# Designing a minibinder against hypersensitive response-inducing protein

Our target is hypersensitive response-inducing protein.

Here is its sequence: MKFSAVIFAAGASAAAVKRQQAVFEVSDFSAACIPHSSQCLYSFGVLQPGTMEQTPVHCEAMVTSDGSLPEIQDGTCGESSRTFTVTKSAEGLTLVVSQPITPSSDQTGQHLIPNGELVTSDEPNARVQSYQGSPNFDLIPQ

And here is our starting minibinder: DLEELEEDVNEIEQLLKELPKYGKNEEIIAKAIRYMAKMTKEELRKLLKKTKSKKDRRTIKRNVRRNEEVIKKATKTIAEAKRRRKANQ

Modelled complex:
């Protein structure tokens, strides 16, 4: 009774979330605020799996901030129709990449960067935040 | 203006000189330096189109070349840092 009910409920929820296919694959992800500067950079490659695409499209944005990694509303990805946003929440930073499929619909993928992967430097006069997690991760459907 | 852009180039070159001090962050700082140099180069080229003074045009062109050299060096550093990261996996 207790064992079977707990396993079934937990397994169903976890399996559903974990079985979603990646919409995009992120590579060489870097994010940091620059010491002694008001600028922060997001820089990464994006590849759509299961297509003929073999070379990641490069996405980047540099914006002014207070030493912490900022939100991005209008991130661009090279010579492509892909765009990205970064939104901040209590849990961390959520990266979303979008690509138009039709004039009225987009394909989107997301990944939460948890606070534990964001590190603030301890140096005097240079307290800046950087990403220290895996440079590669998948973007899953919202 | 030209004076402001030249100061930006000075700051970018200084960051490039300090790049080895950033350790594990070298790759992302080099990416930032490259980005700033590309943006500053583009602004210098826009200014060149508007500038008639022979002296000022010469200064602008010199600063474009400074940024091109920064981009080249930063790109090399990014590639080397990536190789080191992969070798340590």
């Amino acid at each position: 009774m207790k064992f079977s009910a707990v396993i079934f409920a937990a397994g169903a929820s976890a399996a559903a979330v974990k079985r979603q296919q990646a919409v995009f694959e992120v590579s060489d992800f870097s994010a940091a605020c620059i010491p002694h500067s008001s600028q922060c950079l997001y820089s990464f490659g994006v590849l759509q799996p299961g297509t003929m695409e073999q070379t990641p499209v490069h996405c980047e944005a540099m914006v002014t901030s207070d030493g912490s990694l900022p939100e991005i509303q209008d991130g661009t990805c090279g010579e492509s129709s892909r765009t990205f946003t970064v939104t901040k929440s209590a849990e961390g930073l959520t990266l979303v990449v979008s690509q138009p499929i039709t004039p009225s619909s987009d394909q989107t993928g997301q990944h939460l960067i948890p606070n534990g992967e964001l590190v603030t430097s301890d140096e005097p006069n240079a307290r800046v935040q950087s990403y220290q997690g895996s440079p590669n991760f998948d973007l899953i459907p919202q | 203006d030209l004076e402001e852009l030249e100061e930006d180039v000075n700051e970018i070159e200084q960051l490039l000189k300090e790049l080895p001090k950033y350790g594990k962050n070298e790759e992302i700082i080099a990416k930032a330096i490259r980005y700033m140099a590309k943006m500053t180069k583009e602004e210098l080229r826009k200014l060149l189109k508007k500038t008639k003074s022979k002296k000022d045009r010469r200064t602008i062109k010199r600063n474009v070349r400074r940024n091109e050299e920064v981009i080249k060096k930063a790109t090399k550093t990014i590639a080397e840092a990536k190789r080191r990261r992969k070798a340590n996996q």

Every structure and binding effect you are about to meet is predicted by computation, and none is measured.

## 1. p.Arg45Glu

We begin in the binder's second helix, with p.Arg45Glu. Relative to the starting design, it makes the predicted interaction neither stronger nor weaker. Neither side chain holds a steady contact with the target, which is probably why even a reversal of charge passes unnoticed. The starting design remains the current lead.

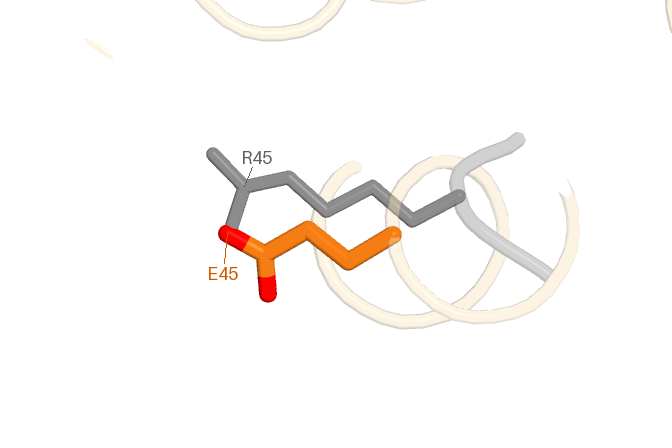
The p.Arg45Glu swap, with the old side chain in gray and the new in orange; target residues, blue in close-ups, are too distant to appear here. These views use one predicted model apiece and draw its polar contacts as dashes; the discussion ignores those that don't recur across predictions.

## 2. p.Ile33Ala

The p.Ile33Ala variant, also in helix 2, is predicted to gain affinity. Neither isoleucine nor alanine here engages the target, but over in helix 1, binder Leu15 now rests against target Ile34. Perhaps the smaller side chain lets the helices settle differently. We carry this swap forward in the current lead.

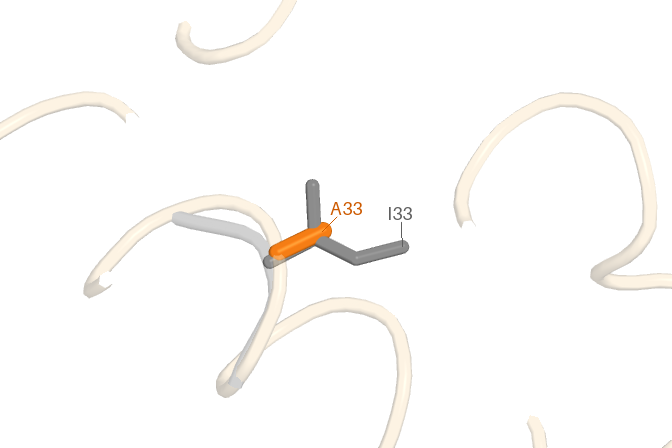
The p.Ile33Ala swap, with no target residue near enough to draw.

## 3. p.Met36His

If we build p.Met36His into helix 2, the target is expected to find the binder a far looser partner. Methionine lies against target Met62, and histidine finds no lasting contact. Binder Leu15 also leaves target Ile34, and binder Asn25 loses its hydrogen bond to target Gln132. A polar ring seems a poor substitute for a flexible, greasy chain, so we keep methionine.

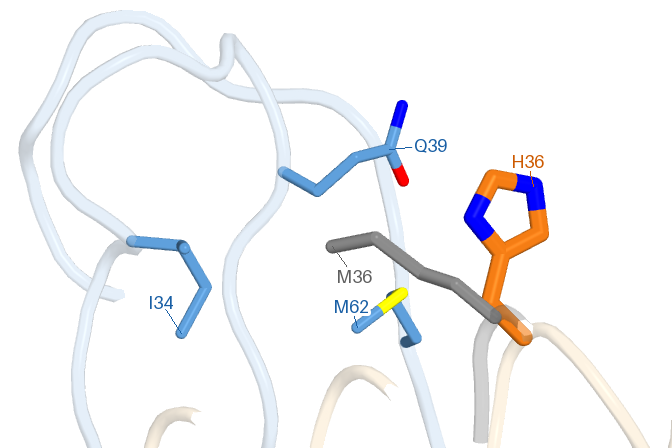
The p.Met36His swap beside target Ile34, Gln39 and Met62.

## 4. p.Lys82Tyr

If you make p.Lys82Tyr in helix 3, predicted binding goes down. Lysine lies along target Asp28 and forms a salt bridge with it. Tyrosine still touches the aspartate but has no positive charge to offer. That loss appears to outweigh a new contact between binder Met36 and target Gln39, and lysine stays.

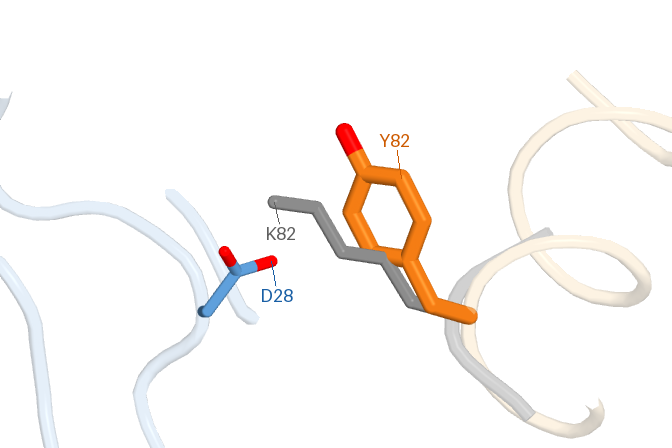
The p.Lys82Tyr swap beside target Asp28.

## 5. p.Tyr35Gln

Relative to the current lead, p.Tyr35Gln in helix 2 makes the modelled interaction much weaker. Tyrosine sits against target Glu60 and Met62. Glutamine reaches both and even adds a hydrogen bond to that glutamate, while binder Ile29 picks up target Pro35. So the contacts alone don't explain the drop, though the ring's broad surface may be what is missing. We keep tyrosine.

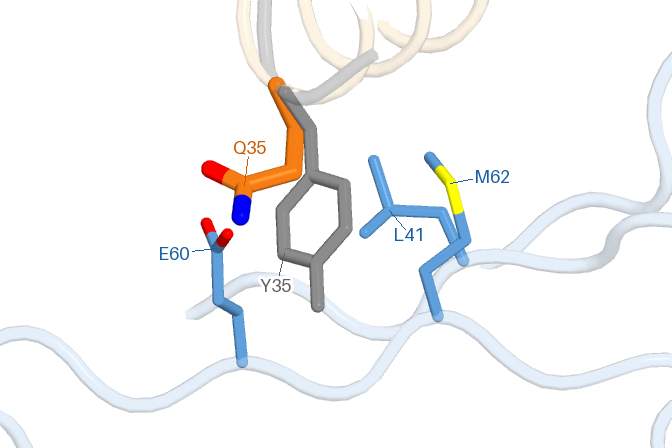
The p.Tyr35Gln swap with target Leu41, Glu60 and Met62.

## 6. p.Lys31Arg

The p.Lys31Arg variant is predicted to lose affinity. From helix 2, lysine donates hydrogen bonds to target Ser30 and the backbone of target Asp28. Arginine gives these up and only grazes target Ser30, Leu41 and Ser43. Binder Ile29 gains target Pro35, but binder Lys82 no longer nestles against target Asp28. The charge is unchanged, so the site probably suits lysine's compact tip, and we retain it.

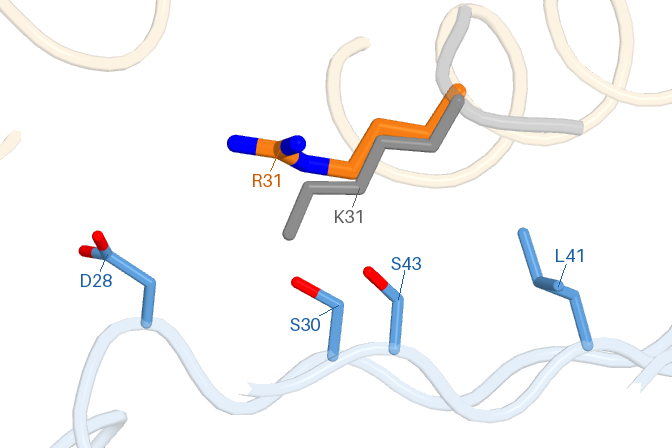
The p.Lys31Arg swap among target Asp28, Ser30, Leu41 and Ser43.

## 7. p.Lys82Arg

With p.Lys82Arg in helix 3, the target is expected to find an essentially unchanged partner. Arginine preserves both the close fit and the salt bridge with target Asp28, although binder Glu27 now brings a like charge near that aspartate. Set this beside the tyrosine result, and positive charge looks like the requirement. The current lead stands.

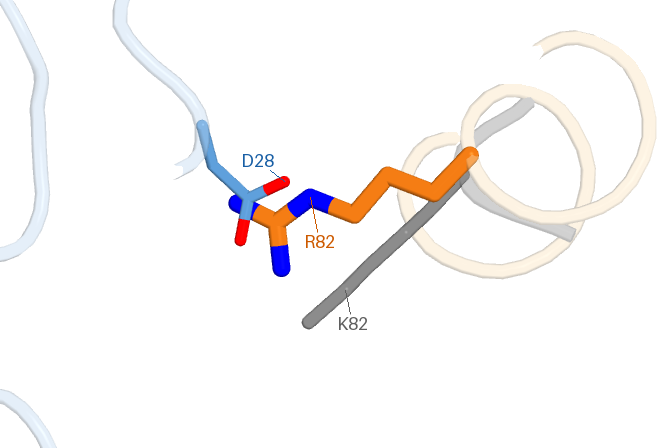
The p.Lys82Arg swap next to target Asp28.

## 8. p.Tyr22Gln

Make p.Tyr22Gln in helix 1, and computed binding stays about where it is. Tyrosine leans on target Pro35, a familiar pairing of rings, while glutamine has no steady partner. Binder Leu15 and Asn25 also let go of target Ile34 and Gln132, respectively. The contacts don't tell us why these losses cost so little. With nothing gained, we keep tyrosine.

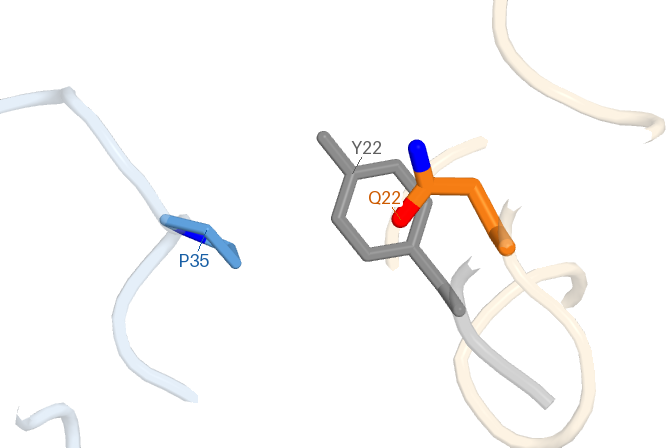
The p.Tyr22Gln swap beside target Pro35.

## 9. p.Met36Trp

Compared with the current lead, p.Met36Trp in helix 2 makes the predicted interaction far weaker. Tryptophan touches target Met62 just as methionine does, so merely reaching that residue is not enough. Recall that histidine also fares badly. We might infer that this spot needs a slender chain that can mold itself to the surface, as a rigid ring cannot. Methionine stays.

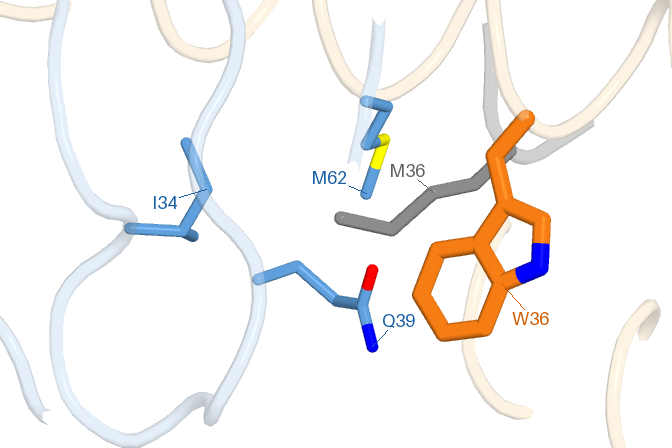
The p.Met36Trp swap with target Ile34, Gln39 and Met62.

## 10. p.Tyr35Pro

The p.Tyr35Pro variant is predicted to lose a great deal of affinity. On the target, the new proline keeps Met62 and trades Glu60 for Leu41. Binder Ile29 shifts from target Ile34 to target Pro35, binder Ile28 leaves target Ala31, and binder Lys82 loses its close fit to target Asp28. Beyond removing the aromatic ring, proline probably distorts helix 2, since it cannot donate a backbone hydrogen bond. We set it aside.

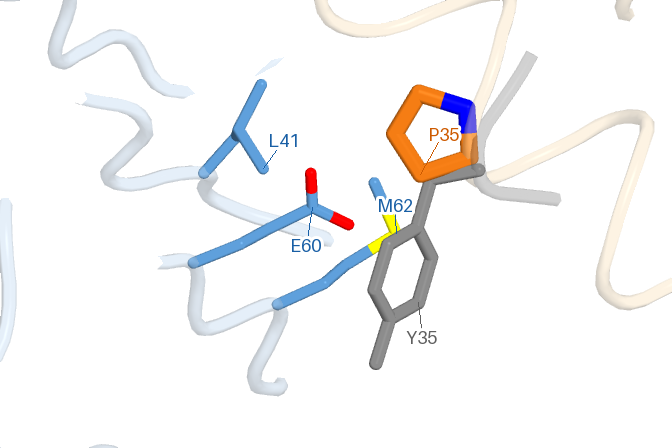
The p.Tyr35Pro swap near target Leu41, Glu60 and Met62.

## 11. p.Arg85Gln

Engineer p.Arg85Gln into helix 3, and the target is predicted to find a much looser partner. Arginine makes a salt bridge to target Asp28, whereas neutral glutamine holds on to nothing. Binder Lys82 also stops lying against that aspartate, and a new contact from binder Ile29 to target Pro35 does not compensate. Again, charge pairing seems important here, so arginine remains.

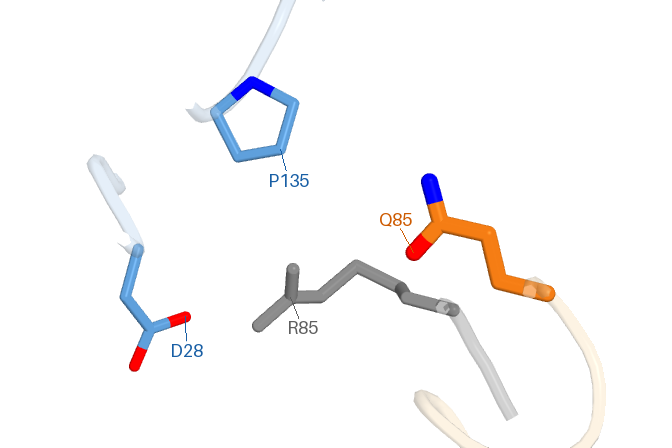
The p.Arg85Gln swap with target Asp28 and Pro135.

## 12. p.Glu26Leu

If you make p.Glu26Leu, early in helix 2, modelled binding more or less stays put. We are trading an acid for a hydrophobic side chain, but neither keeps in contact with the target, so leucine presumably has nothing there to bury itself against. The current lead is unchanged.

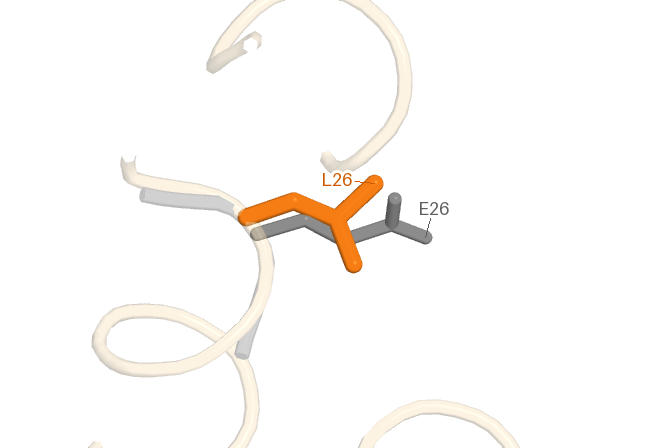
The p.Glu26Leu swap, with no target residue close enough to show.

## 13. p.Tyr35Glu

Against the current lead, p.Tyr35Glu makes the computed interaction weaker. Glutamate still reaches target Met62 from helix 2, but puts a negative charge near target Glu60, and binder Lys82 loses its snug contact with target Asp28. Repulsion can't be the whole story, because neutral glutamine does worse still. What all three replacements lack is the aromatic ring, and we hold on to it.

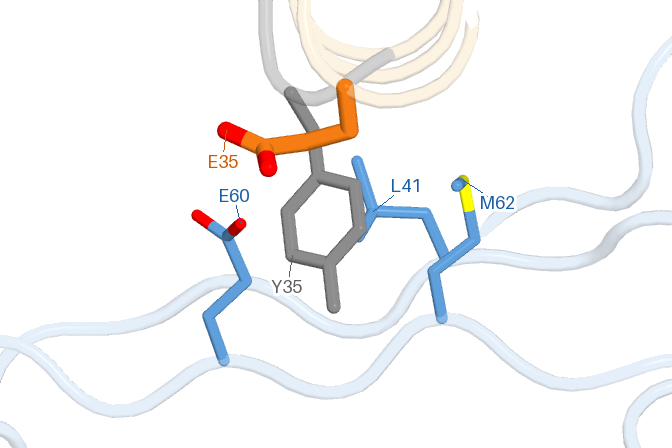
The p.Tyr35Glu swap beside target Leu41, Glu60 and Met62.

## 14. p.Ile28Ser

The p.Ile28Ser variant is expected to keep roughly the affinity of the current lead. Isoleucine, in helix 2, covers Ser30, Ala31, Ala32 and Leu41 on the target's strands, and little serine only brushes them. Meanwhile, binder Asn25 gains a hydrogen bond to target Ser130, and binder Ala32 meets target Leu41. Those gains may balance the lost hydrophobic surface. We don't adopt the swap.

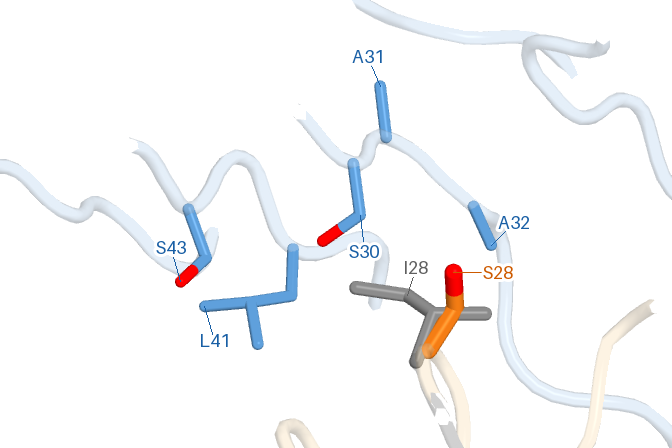
The p.Ile28Ser swap among target Ser30, Ala31, Ala32, Leu41 and Ser43.

## 15. p.Asn25Thr

Put p.Asn25Thr at the start of helix 2, and the binder becomes a looser partner in the prediction. Asparagine hydrogen bonds to Gln132 in a target loop, and threonine makes no stable contact. Both are polar, but threonine's hydroxyl probably lacks the reach of the amide. We stay with asparagine.

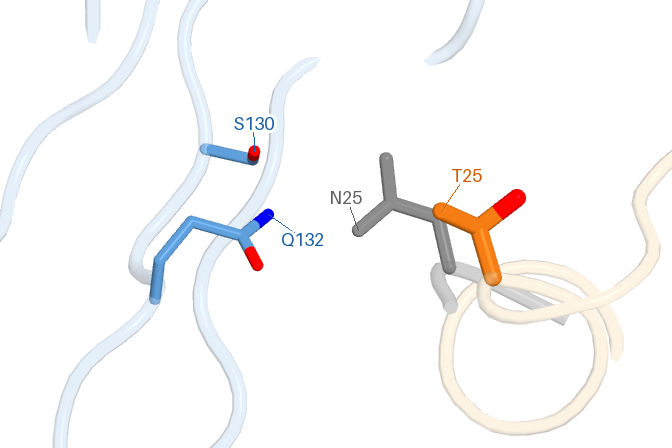
The p.Asn25Thr swap near target Ser130 and Gln132.

## 16. p.Leu15Ala

If you make p.Leu15Ala in helix 1, predicted binding falls. Leucine rests on target Ile34, the contact that arrives with p.Ile33Ala, and alanine appears too short to maintain it. Remember, though, that p.Tyr22Gln loses this contact at no clear cost, so leucine may also support the binder's own fold. We keep it.

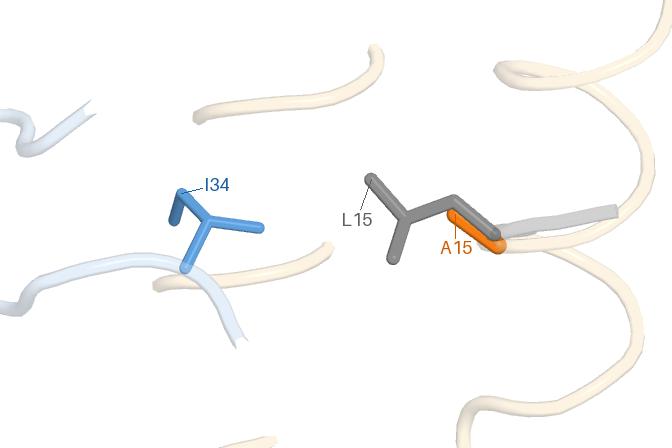
The p.Leu15Ala swap beside target Ile34.

## 17. p.Ile28Val

Relative to the current lead, p.Ile28Val makes the predicted interaction stronger. Valine, one carbon smaller, still covers target Ser30, Ala31 and Ala32. It releases target Leu41, which binder Ala32 now meets. Serine allows that same contact, but only skims the strand. So valine may be small enough to let helix 2 settle, yet large enough to fill the patch. We carry it forward.

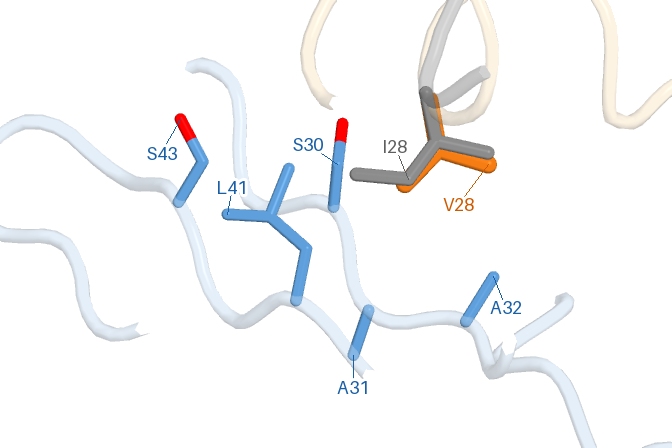
The p.Ile28Val swap among target Ser30, Ala31, Ala32, Leu41 and Ser43.

## What the predictions favor

Our best design combines p.Ile33Ala with p.Ile28Val, and is predicted to bind far better than the starting one.

Here is its sequence: DLEELEEDVNEIEQLLKELPKYGKNEEVIAKAARYMAKMTKEELRKLLKKTKSKKDRRTIKRNVRRNEEVIKKATKTIAEAKRRRKANQ

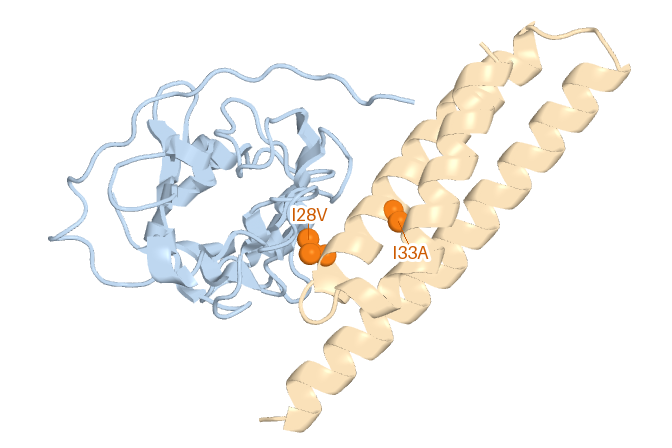
The whole final complex, with the target in pale blue, the binder in pale orange, and the side chains changed by p.Ile28Val and p.Ile33Ala as orange spheres.

So what does this target want? Along binder helix 2, the predictions favor side chains of just the right shape: an aromatic Tyr35 over target Leu41, Glu60 and Met62, a flexible Met36 against target Met62, and a compact Val28 on the strand. They also favor a small alanine at binder position 33, and a full-sized hydrophobic Leu15, which joins binder Ile29 and Ala32 around target Ile34.

For polar contacts, they favor positive charges facing target Asp28, with arginine at binder position 85 and either lysine or arginine at 82. They prefer binder Lys31 for hydrogen bonds to target Ser30 and the target's Asp28 backbone, and binder Asn25 for reaching target Gln132.

Binder positions 22, 26 and 45 tolerate the swaps we have seen. Elsewhere in the binder, the predictions advise against removing the charge at 82 or 85, changing the reach of the hydrogen-bonding groups at 25 or 31, trimming the leucine at 15, putting a rigid ring at 36, or giving up the aromatic ring at 35.